# A nanobody against a probable ferredoxin from Blastopirellula

Target sequence: MPNWVRVAAISEVPADGGLERVVAGRIIGLFCVDDRYFAIDGICAHQGGPVGKGGICGAIVTCPWHGWQYDVTSGKHELSEIRQQTFPVERRGDDLFVDMEERS

Starting nanobody sequence: QVQLVESGGGSVQAGGSLRLSCAASGYTISDLSFGWFRQAPGKEREGVAALIGIFGYPYYADSVKGRFTVSLDNAKNTVYLQMNSLKPEDTALYYCAAHEGFGGRLFVPDFYDYWGQGTQVTVSA

The two are predicted to dock like this:
């Protein structure tokens, strides 16, 4: 069953980086790419850096600690098979909702 | 096996401070993710603060942000929770928890495999 949680107003999401939120006990990074919104695990799979606060260029976020780069639309690391977990996002008016249901 | 022992709990007046300690054994703390949780009577256990090993960026629940600080002492293999400007609402049994590795489920209790026995913090008006 989906678990939709309001996480932010759309105006809070930076154009050039991520918005970090604690949602249902998880650290989530929210990103805007071409007026669409994406959510990924905000903790870098590499060594725990705050990728949810990373700078973004196009769909590619860069973790501020070691520079690992991930596509926020898929969670995939650009140079390996490692991926950040992703979460469905819905825009409802001026608000963003994220489905926090656990999926493998 | 990771063993966790909390200490530093006690009673304090509102506005006071306490420092909780969580001594870890069996693993180097830089290999662990840590969470501080609390449980007040009749309430669910809730995450308070988290730290990812020696390199961790700290995370805080909104209710404690600006008042609590999580830190570590690698030489003593110990994680600390400095609690300032305490309120009666902070009264709870405080737990240290650990997970081998890293991940974003820092405030989800099921993420953690190892738990301390808890230390009581009581804040009177």
């Amino acid at each position: 069953m989906p678990n939709w949680v309001r996480v932010a107003a759309i105006s809070e999401v930076p154009a050039d980086g991520g918005l970090e939120r604690v949602v249902a006990g998880r650290i989530i990074g929210l990103f805007c790419v071409d007026d669409r919104y994406f959510a990924i695990d905000g903790i870098c799979a590499h060594q725990g850096g705050p990728v949810g606060k990373g700078g973004i260029c196009g769909a590619i976020v860069t973790c501020p600690w070691h520079g690992w780069q991930y596509d926020v639309t898929s969670g995939k690391h650009e140079l390996s098979e490692i991926r950040q977990q992703t979460f469905p996002v819905e825009r409802r008016g001026d608000d963003l909702f994220v489905d926090m249901e656990e999926r493998s | 096996q990771v063993q966790l022992v909390e200490s530093g709990g006690g009673s304090v007046q509102a506005g006071g401070s306490l420092r909780l300690s969580c001594a870890a054994s069996g693993y180097t703390i830089s290999d662990l993710s840590f969470g501080w949780f609390r449980q007040a009577p009749g309430k669910e256990r809730e995450g308070v603060a988290a730290l990812i090993g020696i390199f961790g960026y700290p995370y805080y629940a909104d209710s404690v942000k600006g008042r609590f600080t999580v830190s570590l002492d690698n030489a003593k293999n110990t994680v600390y929770l400095q609690m300032n400007s305490l309120k009666p609402e902070d009264t709870a049994l405080y737990y240290c928890a650990a997970h081998e590795g890293f991940g974003g489920r820092l405030f989800v209790p099921d993420f953690y495999d190892y738990w301390g026995q808890g230390t009581q913090v009581t804040v009177s008006a």

The site on this probable ferredoxin includes strand residues Glu20, Val22, Arg26, Ile27 and Asp41, the loop at Ala24 and Gly25, and the loop from Ile43 to Gly48. Pro50, Trp65, Glu102 and the helical Lys53 also belong to it. The nanobody approaches with CDR2 and CDR3, and its residues are numbered sequentially along the chain, not by an antibody scheme.

All structures and binding effects described here are computed, and nothing has been measured. Each candidate makes one change to the parent, meaning the best design up to that point.

## CDR2 and the surface from Glu20 to Trp65

Affinity after Tyr59→Trp is predicted to stand below that of the parent. In the parent, this CDR2 tyrosine lies against the target's Glu20, Ile27 and Ile43, while the tryptophan candidate has no reliable modelled placement. Tryptophan is still aromatic, but its wider double ring may fit poorly in a space that suits tyrosine.

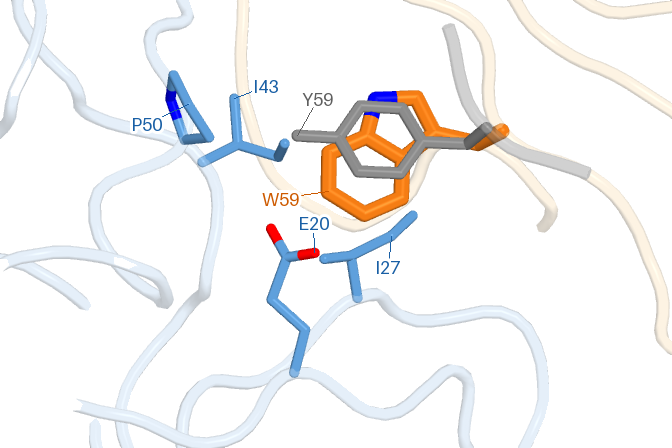
Tyr59→Trp beside target Glu20, Ile27, Ile43 and Pro50, with the old side chain in gray, the new one in orange and target residues in blue. Throughout, dashed lines are the polar contacts of just the one model drawn; the discussion ignores those that don't recur across predictions.

With Gly56→Val, the binder is expected to hold the target less firmly. The CDR2 glycine only grazes the target's Trp65, and with valine the modelled arrangement becomes uncertain. So light a contact explains little. One possibility is that valine, which branches close to the backbone, resists the shape this loop adopts.

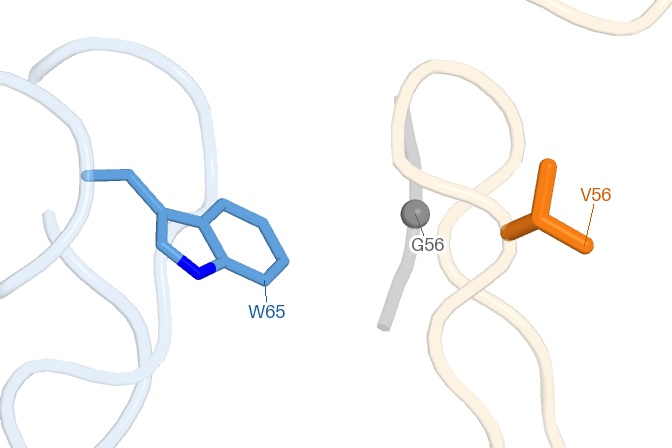
Gly56→Val with the target's Trp65.

The sequence containing Tyr59→Leu is predicted to bind more loosely than the parent. Leucine could in principle cover the target's Ile27 and Ile43, but it lacks the flat ring and the hydroxyl that suits the neighborhood of Glu20, and no dependable complex emerges. With both a larger and a smaller replacement losing ground, the position seems to need more than hydrophobicity. Tyr59 stays.

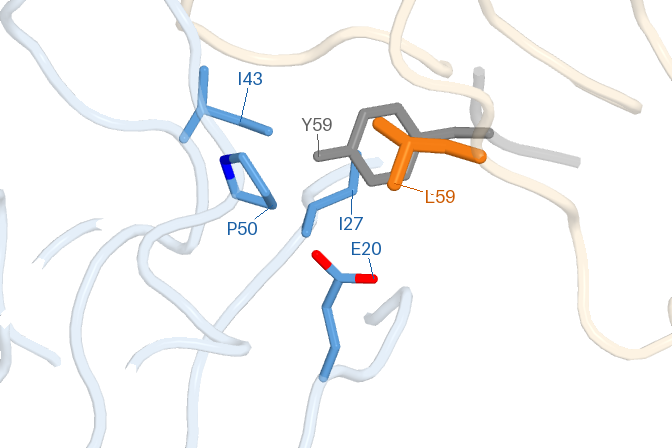
Tyr59→Leu among target Glu20, Ile27, Ile43 and Pro50.

The Phe55→Gly candidate is predicted to bind more avidly than the parent, and it becomes the new parent. The phenylalanine rests on the target's Trp65, which glycine hardly reaches. Elsewhere, binder Ile54 gains contact with target Gln47, while binder Ile52 leaves target Ile43 and binder Tyr59 leaves target Glu20. These shifts suggest that removing the ring lets CDR2 settle differently, and that this is worth more than the aromatic contact.

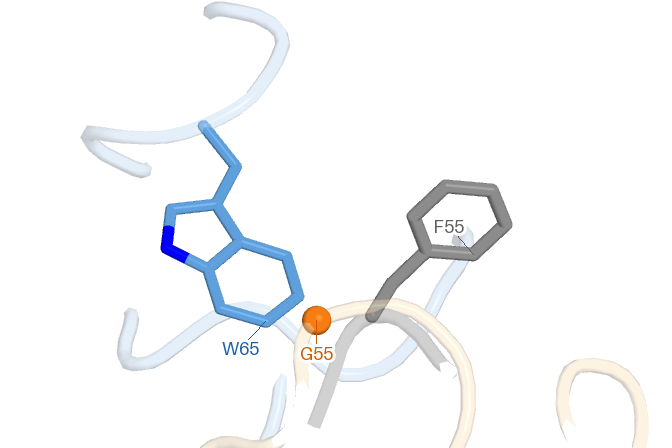
Phe55→Gly next to the target's Trp65.

## CDR3 along the target's Gly25, Arg26 and Ile27

Predicted affinity after Arg105→Asp falls far below the parent's. This CDR3 arginine lies against the target's Arg26, so the parent has like charges close together. An acid might seem the natural partner, yet the candidate cannot be placed with any certainty. Aspartate is probably too short to reproduce the packing, and it may be repelled by target Glu102, which forms a salt bridge with Arg105 in the starting model.

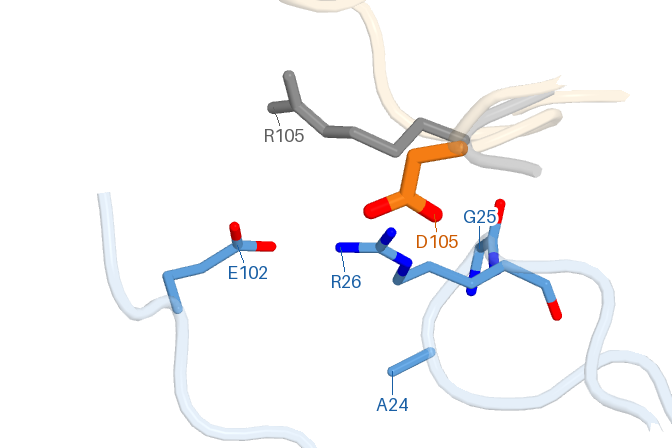
Arg105→Asp, laid onto the parent's pose, with target Ala24, Gly25, Arg26 and Glu102.

With Arg105→Gln, the binder is modelled as holding the target less firmly. Glutamine removes the like-charge pairing with target Arg26 and keeps some of arginine's length, but its complex is also poorly defined. The penalty is smaller than with aspartate, as might be expected of a longer, neutral side chain.

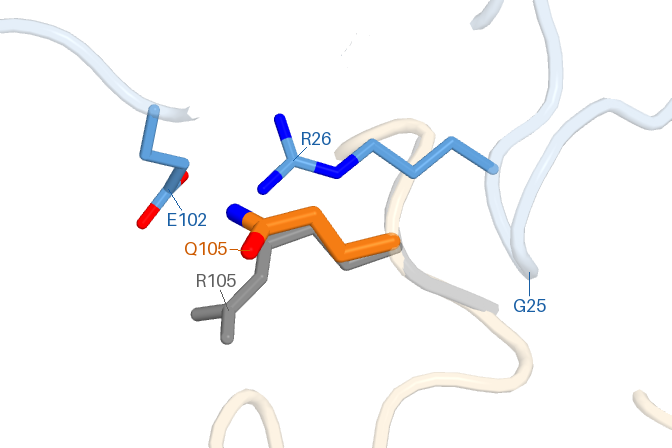
Arg105→Gln near target Gly25, Arg26 and Glu102.

The sequence containing Arg105→Trp is predicted to bind far more loosely. An indole ring can stack on an arginine such as the target's Arg26, but here no trustworthy arrangement replaces the parent's contact. Taken together, the substitutions suggest that the position favors a long, flexible, positive side chain, perhaps because the acidic target Glu102 offsets the neighboring positive charge. Arg105 is retained.

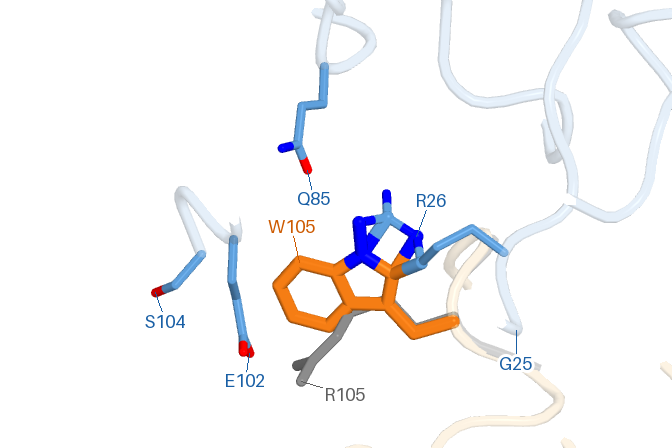
Arg105→Trp with target Gly25, Arg26, Gln85, Glu102 and Ser104.

The Gly103→Asn candidate is expected to bind more avidly than the parent and is carried forward. Glycine and asparagine alike only brush the target's Asp41 and Ile43, although binder Tyr59 regains its contact with target Glu20. The local contacts do not explain the gain. Asparagine tolerates many of the turn shapes that glycine adopts while being less flexible, so it may steady CDR3.

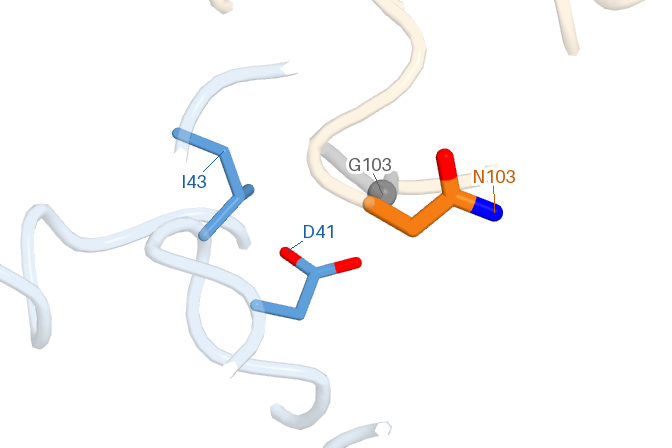
Gly103→Asn beside target Asp41 and Ile43.

Affinity after Leu106→Ile is computed to be about level with the parent's, so leucine stays. Leucine covers the target's Ile27 and Ile43. Isoleucine keeps Ile27, gives up Ile43 and makes a backbone hydrogen bond with target Gly25. Binder Ile54 also gains a backbone bond, to target Gln47, but packing is lost between binder Ile52 and target Gly48, binder Tyr59 and target Glu20, and binder Phe107 and target Val22. The gains and losses appear to cancel.

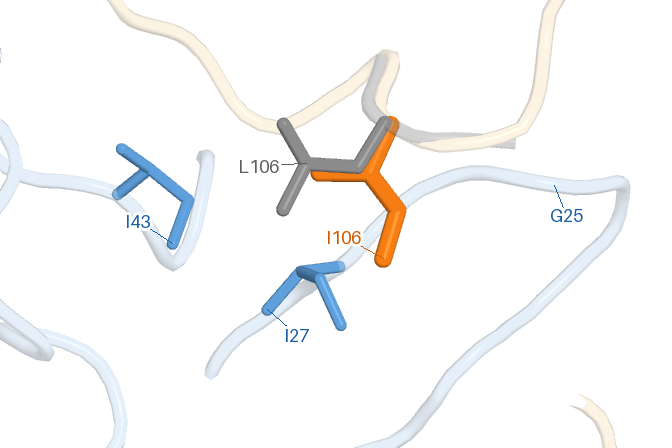
Leu106→Ile with target Gly25, Ile27 and Ile43.

With Phe107→Ile, the binder is predicted to hold the target much less firmly. The phenylalanine lies over the target's Val22 and Gly25, and its backbone is hydrogen-bonded to that of Gly25. With isoleucine, the model finds no convincing fit. A target glycine leaves an open patch that a flat ring covers well, and a shorter, branched side chain may both miss that patch and disturb the backbone pairing.

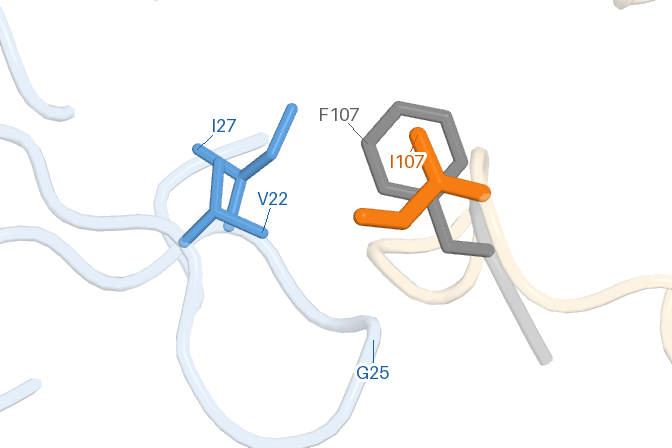
Phe107→Ile against target Val22, Gly25 and Ile27.

The sequence containing Gly104→Lys is expected to bind far more loosely than the parent. Binder Gly104 works through its backbone, which hydrogen-bonds to the backbone of target Ile27 and to target Asp41. Lysine could in principle pair with that aspartate, but the candidate's position on the target is unresolved. The chains probably come too close here to leave room for a long side chain.

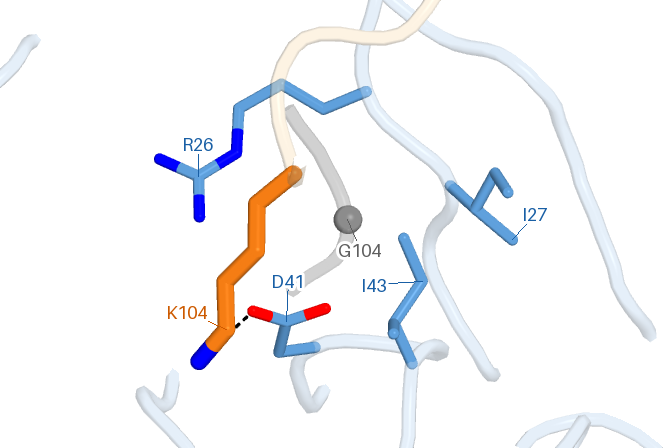
Gly104→Lys among target Arg26, Ile27, Asp41 and Ile43.

The Asn103→Pro candidate is predicted to bind much less avidly than the parent. Asparagine has only a marginal contact with the target's Asp41 and Ile43, yet proline leaves the whole complex in doubt, which points to a backbone effect. Its ring restricts the chain immediately before binder Gly104 and may pull that residue out of hydrogen-bonding position. Asn103 remains.

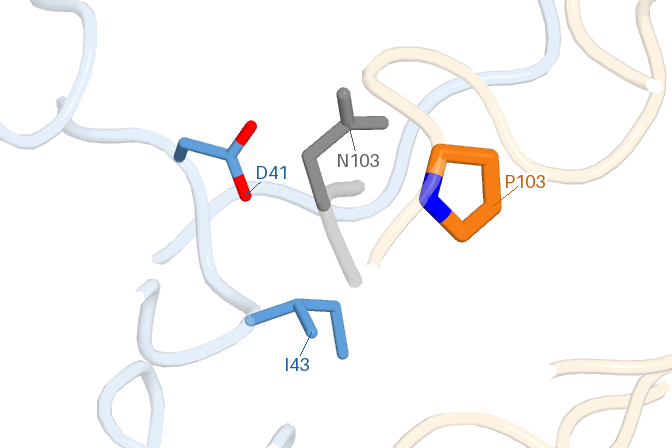
Asn103→Pro, laid onto the parent's pose, near target Asp41 and Ile43.

## CDR2 and CDR1

Predicted affinity after Gly56→Asp stands above the parent's, and this candidate takes over as parent. In the current loop, neither glycine nor aspartate makes lasting contact with the target, so contacts cannot account for the improvement. Aspartate is common in turns and comfortable in solvent, and may suit this spot better than valine. However, valine was tried while Phe55 was still present, so the comparison is not direct.

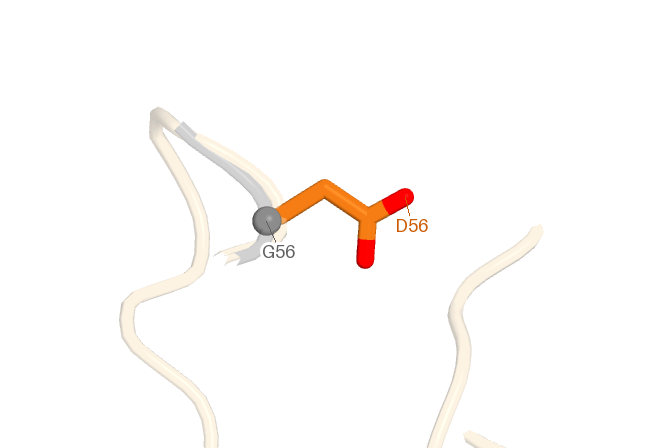
Gly56→Asp, with no target residue close enough to be drawn.

With Ile52→Leu, the binder is modelled as holding the target far less firmly. In this parent, the CDR2 isoleucine touches both Gly48 and Trp65 of the target. Leucine keeps Gly48 but loses Trp65, and a gained contact between binder Tyr57 and target Lys53 does not compensate. The two side chains are the same size, so the position of the branch probably matters, either for reaching Trp65 or for supporting the loop.

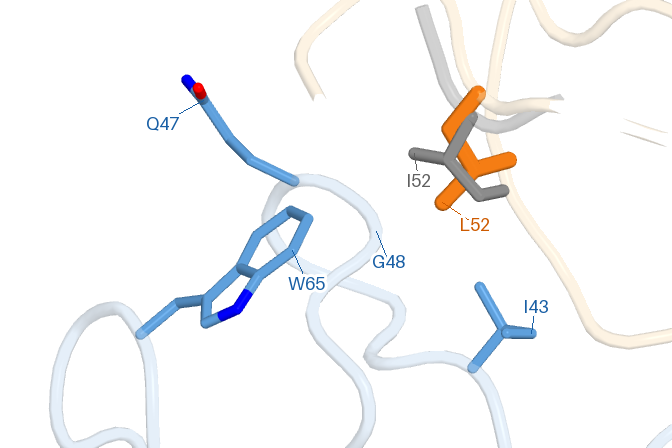
Ile52→Leu with target Ile43, Gln47, Gly48 and Trp65.

The sequence containing Asp31→Ser is predicted to bind about as tightly as the parent, and the change is not kept. This CDR1 position has no persistent contact with the target as either residue. Exchanging one small polar side chain for another away from the interface seems to matter little, even though a charge is lost.

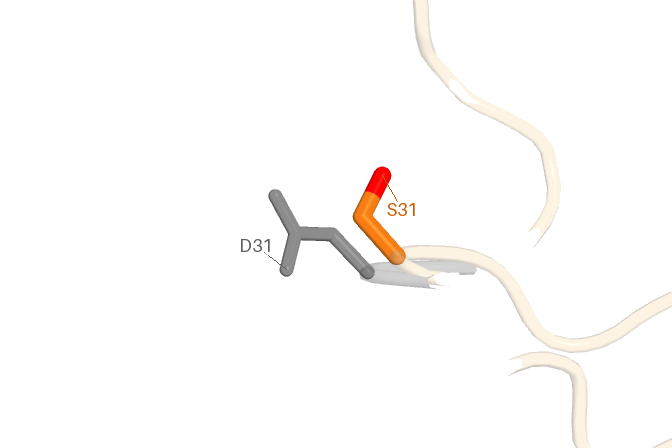
Asp31→Ser, with no target residue near enough to be shown.

The Ile54→Pro candidate is expected to bind more avidly than the parent and replaces it. Isoleucine rests against the target's Gln47, whereas proline only skims Gln47 and Trp65. Since direct contact becomes lighter, the benefit may come from proline holding the CDR2 turn in a suitable shape. The contrast with position 103 suggests that the value of proline depends on the backbone shape each position needs.

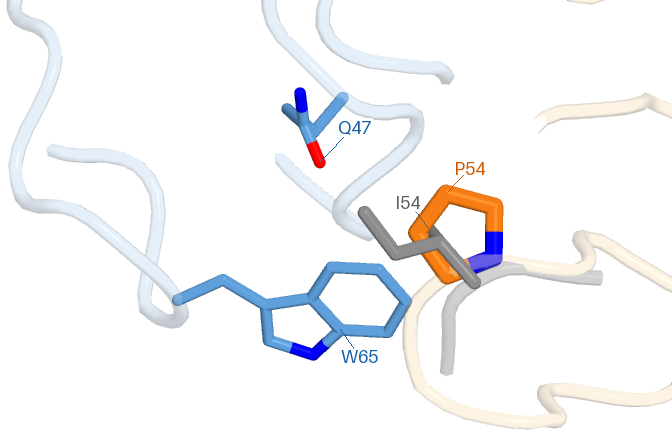
Ile54→Pro beside target Gln47 and Trp65.

## CDR3 at the target's Gly25 loop

Affinity after Val108→Leu is computed to stand above that of the parent, and the change is kept. Valine touches the target's Gly25. Leucine, one carbon longer, holds that contact and also reaches target Arg26. Arginine has a hydrocarbon stem below its charged tip, so the added nonpolar contact is a plausible source of the gain.

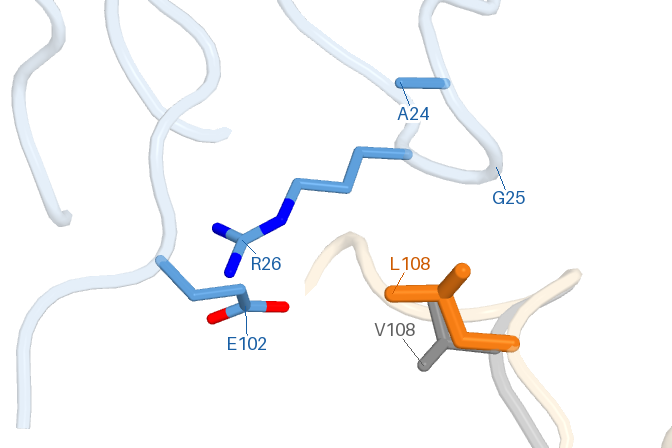
Val108→Leu with target Ala24, Gly25, Arg26 and Glu102.

## The whole interface

The best design combines Ile54→Pro, Phe55→Gly, Gly56→Asp, Gly103→Asn and Val108→Leu. It is predicted to bind far better than the starting nanobody, and its modelled interface is well defined.

Final nanobody sequence: QVQLVESGGGSVQAGGSLRLSCAASGYTISDLSFGWFRQAPGKEREGVAALIGPGDYPYYADSVKGRFTVSLDNAKNTVYLQMNSLKPEDTALYYCAAHEGFNGRLFLPDFYDYWGQGTQVTVSA

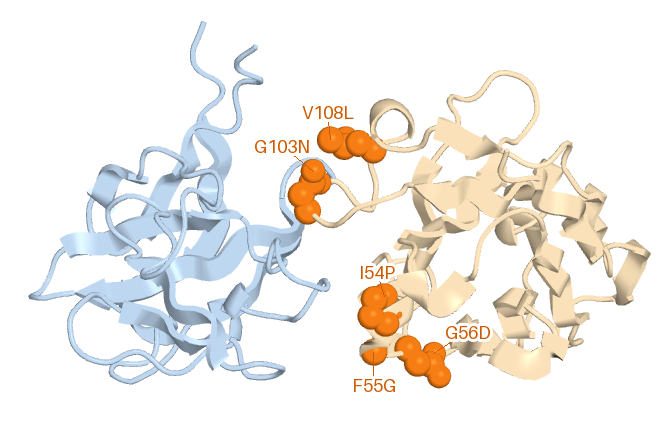
The final complex, with the target in pale blue, the binder in pale orange and the side chains that differ from the start as orange spheres.

The predictions favor a CDR3 that lies close along the target's Gly25 to Ile27. That means glycine at binder position 104, bonding through its backbone to target Ile27 and Asp41, and arginine at 105, against target Arg26 and salt-bridged to Glu102. Position 106 takes leucine or isoleucine against target Ile27. Position 107 favors phenylalanine over target Val22, Gly25 and Ile27, and 108 favors leucine, which reaches target Arg26.

In CDR2, the predictions favor isoleucine at 52 against target Gly48 and Trp65, and tyrosine at 59, which packs on target Ile27 and Ile43 and hydrogen-bonds to Glu20 in the final model. Binder Tyr57 meets target Pro50, Lys53 and Trp65, and binder Phe102 in CDR3 meets target Gln47 and Gly48, though neither was varied. Residues suited to turns are preferred around these anchors: Pro54, which settles against target Gln47 in the final model, along with Gly55, Asp56 and Asn103.

The changes to avoid, by these predictions, are a long side chain at 104, proline at 103, valine at 56 (tried only beside Phe55), and seemingly conservative hydrophobic swaps at 52, 59 and 107. Replacing Arg105 merely because it sits beside another arginine is also disfavored.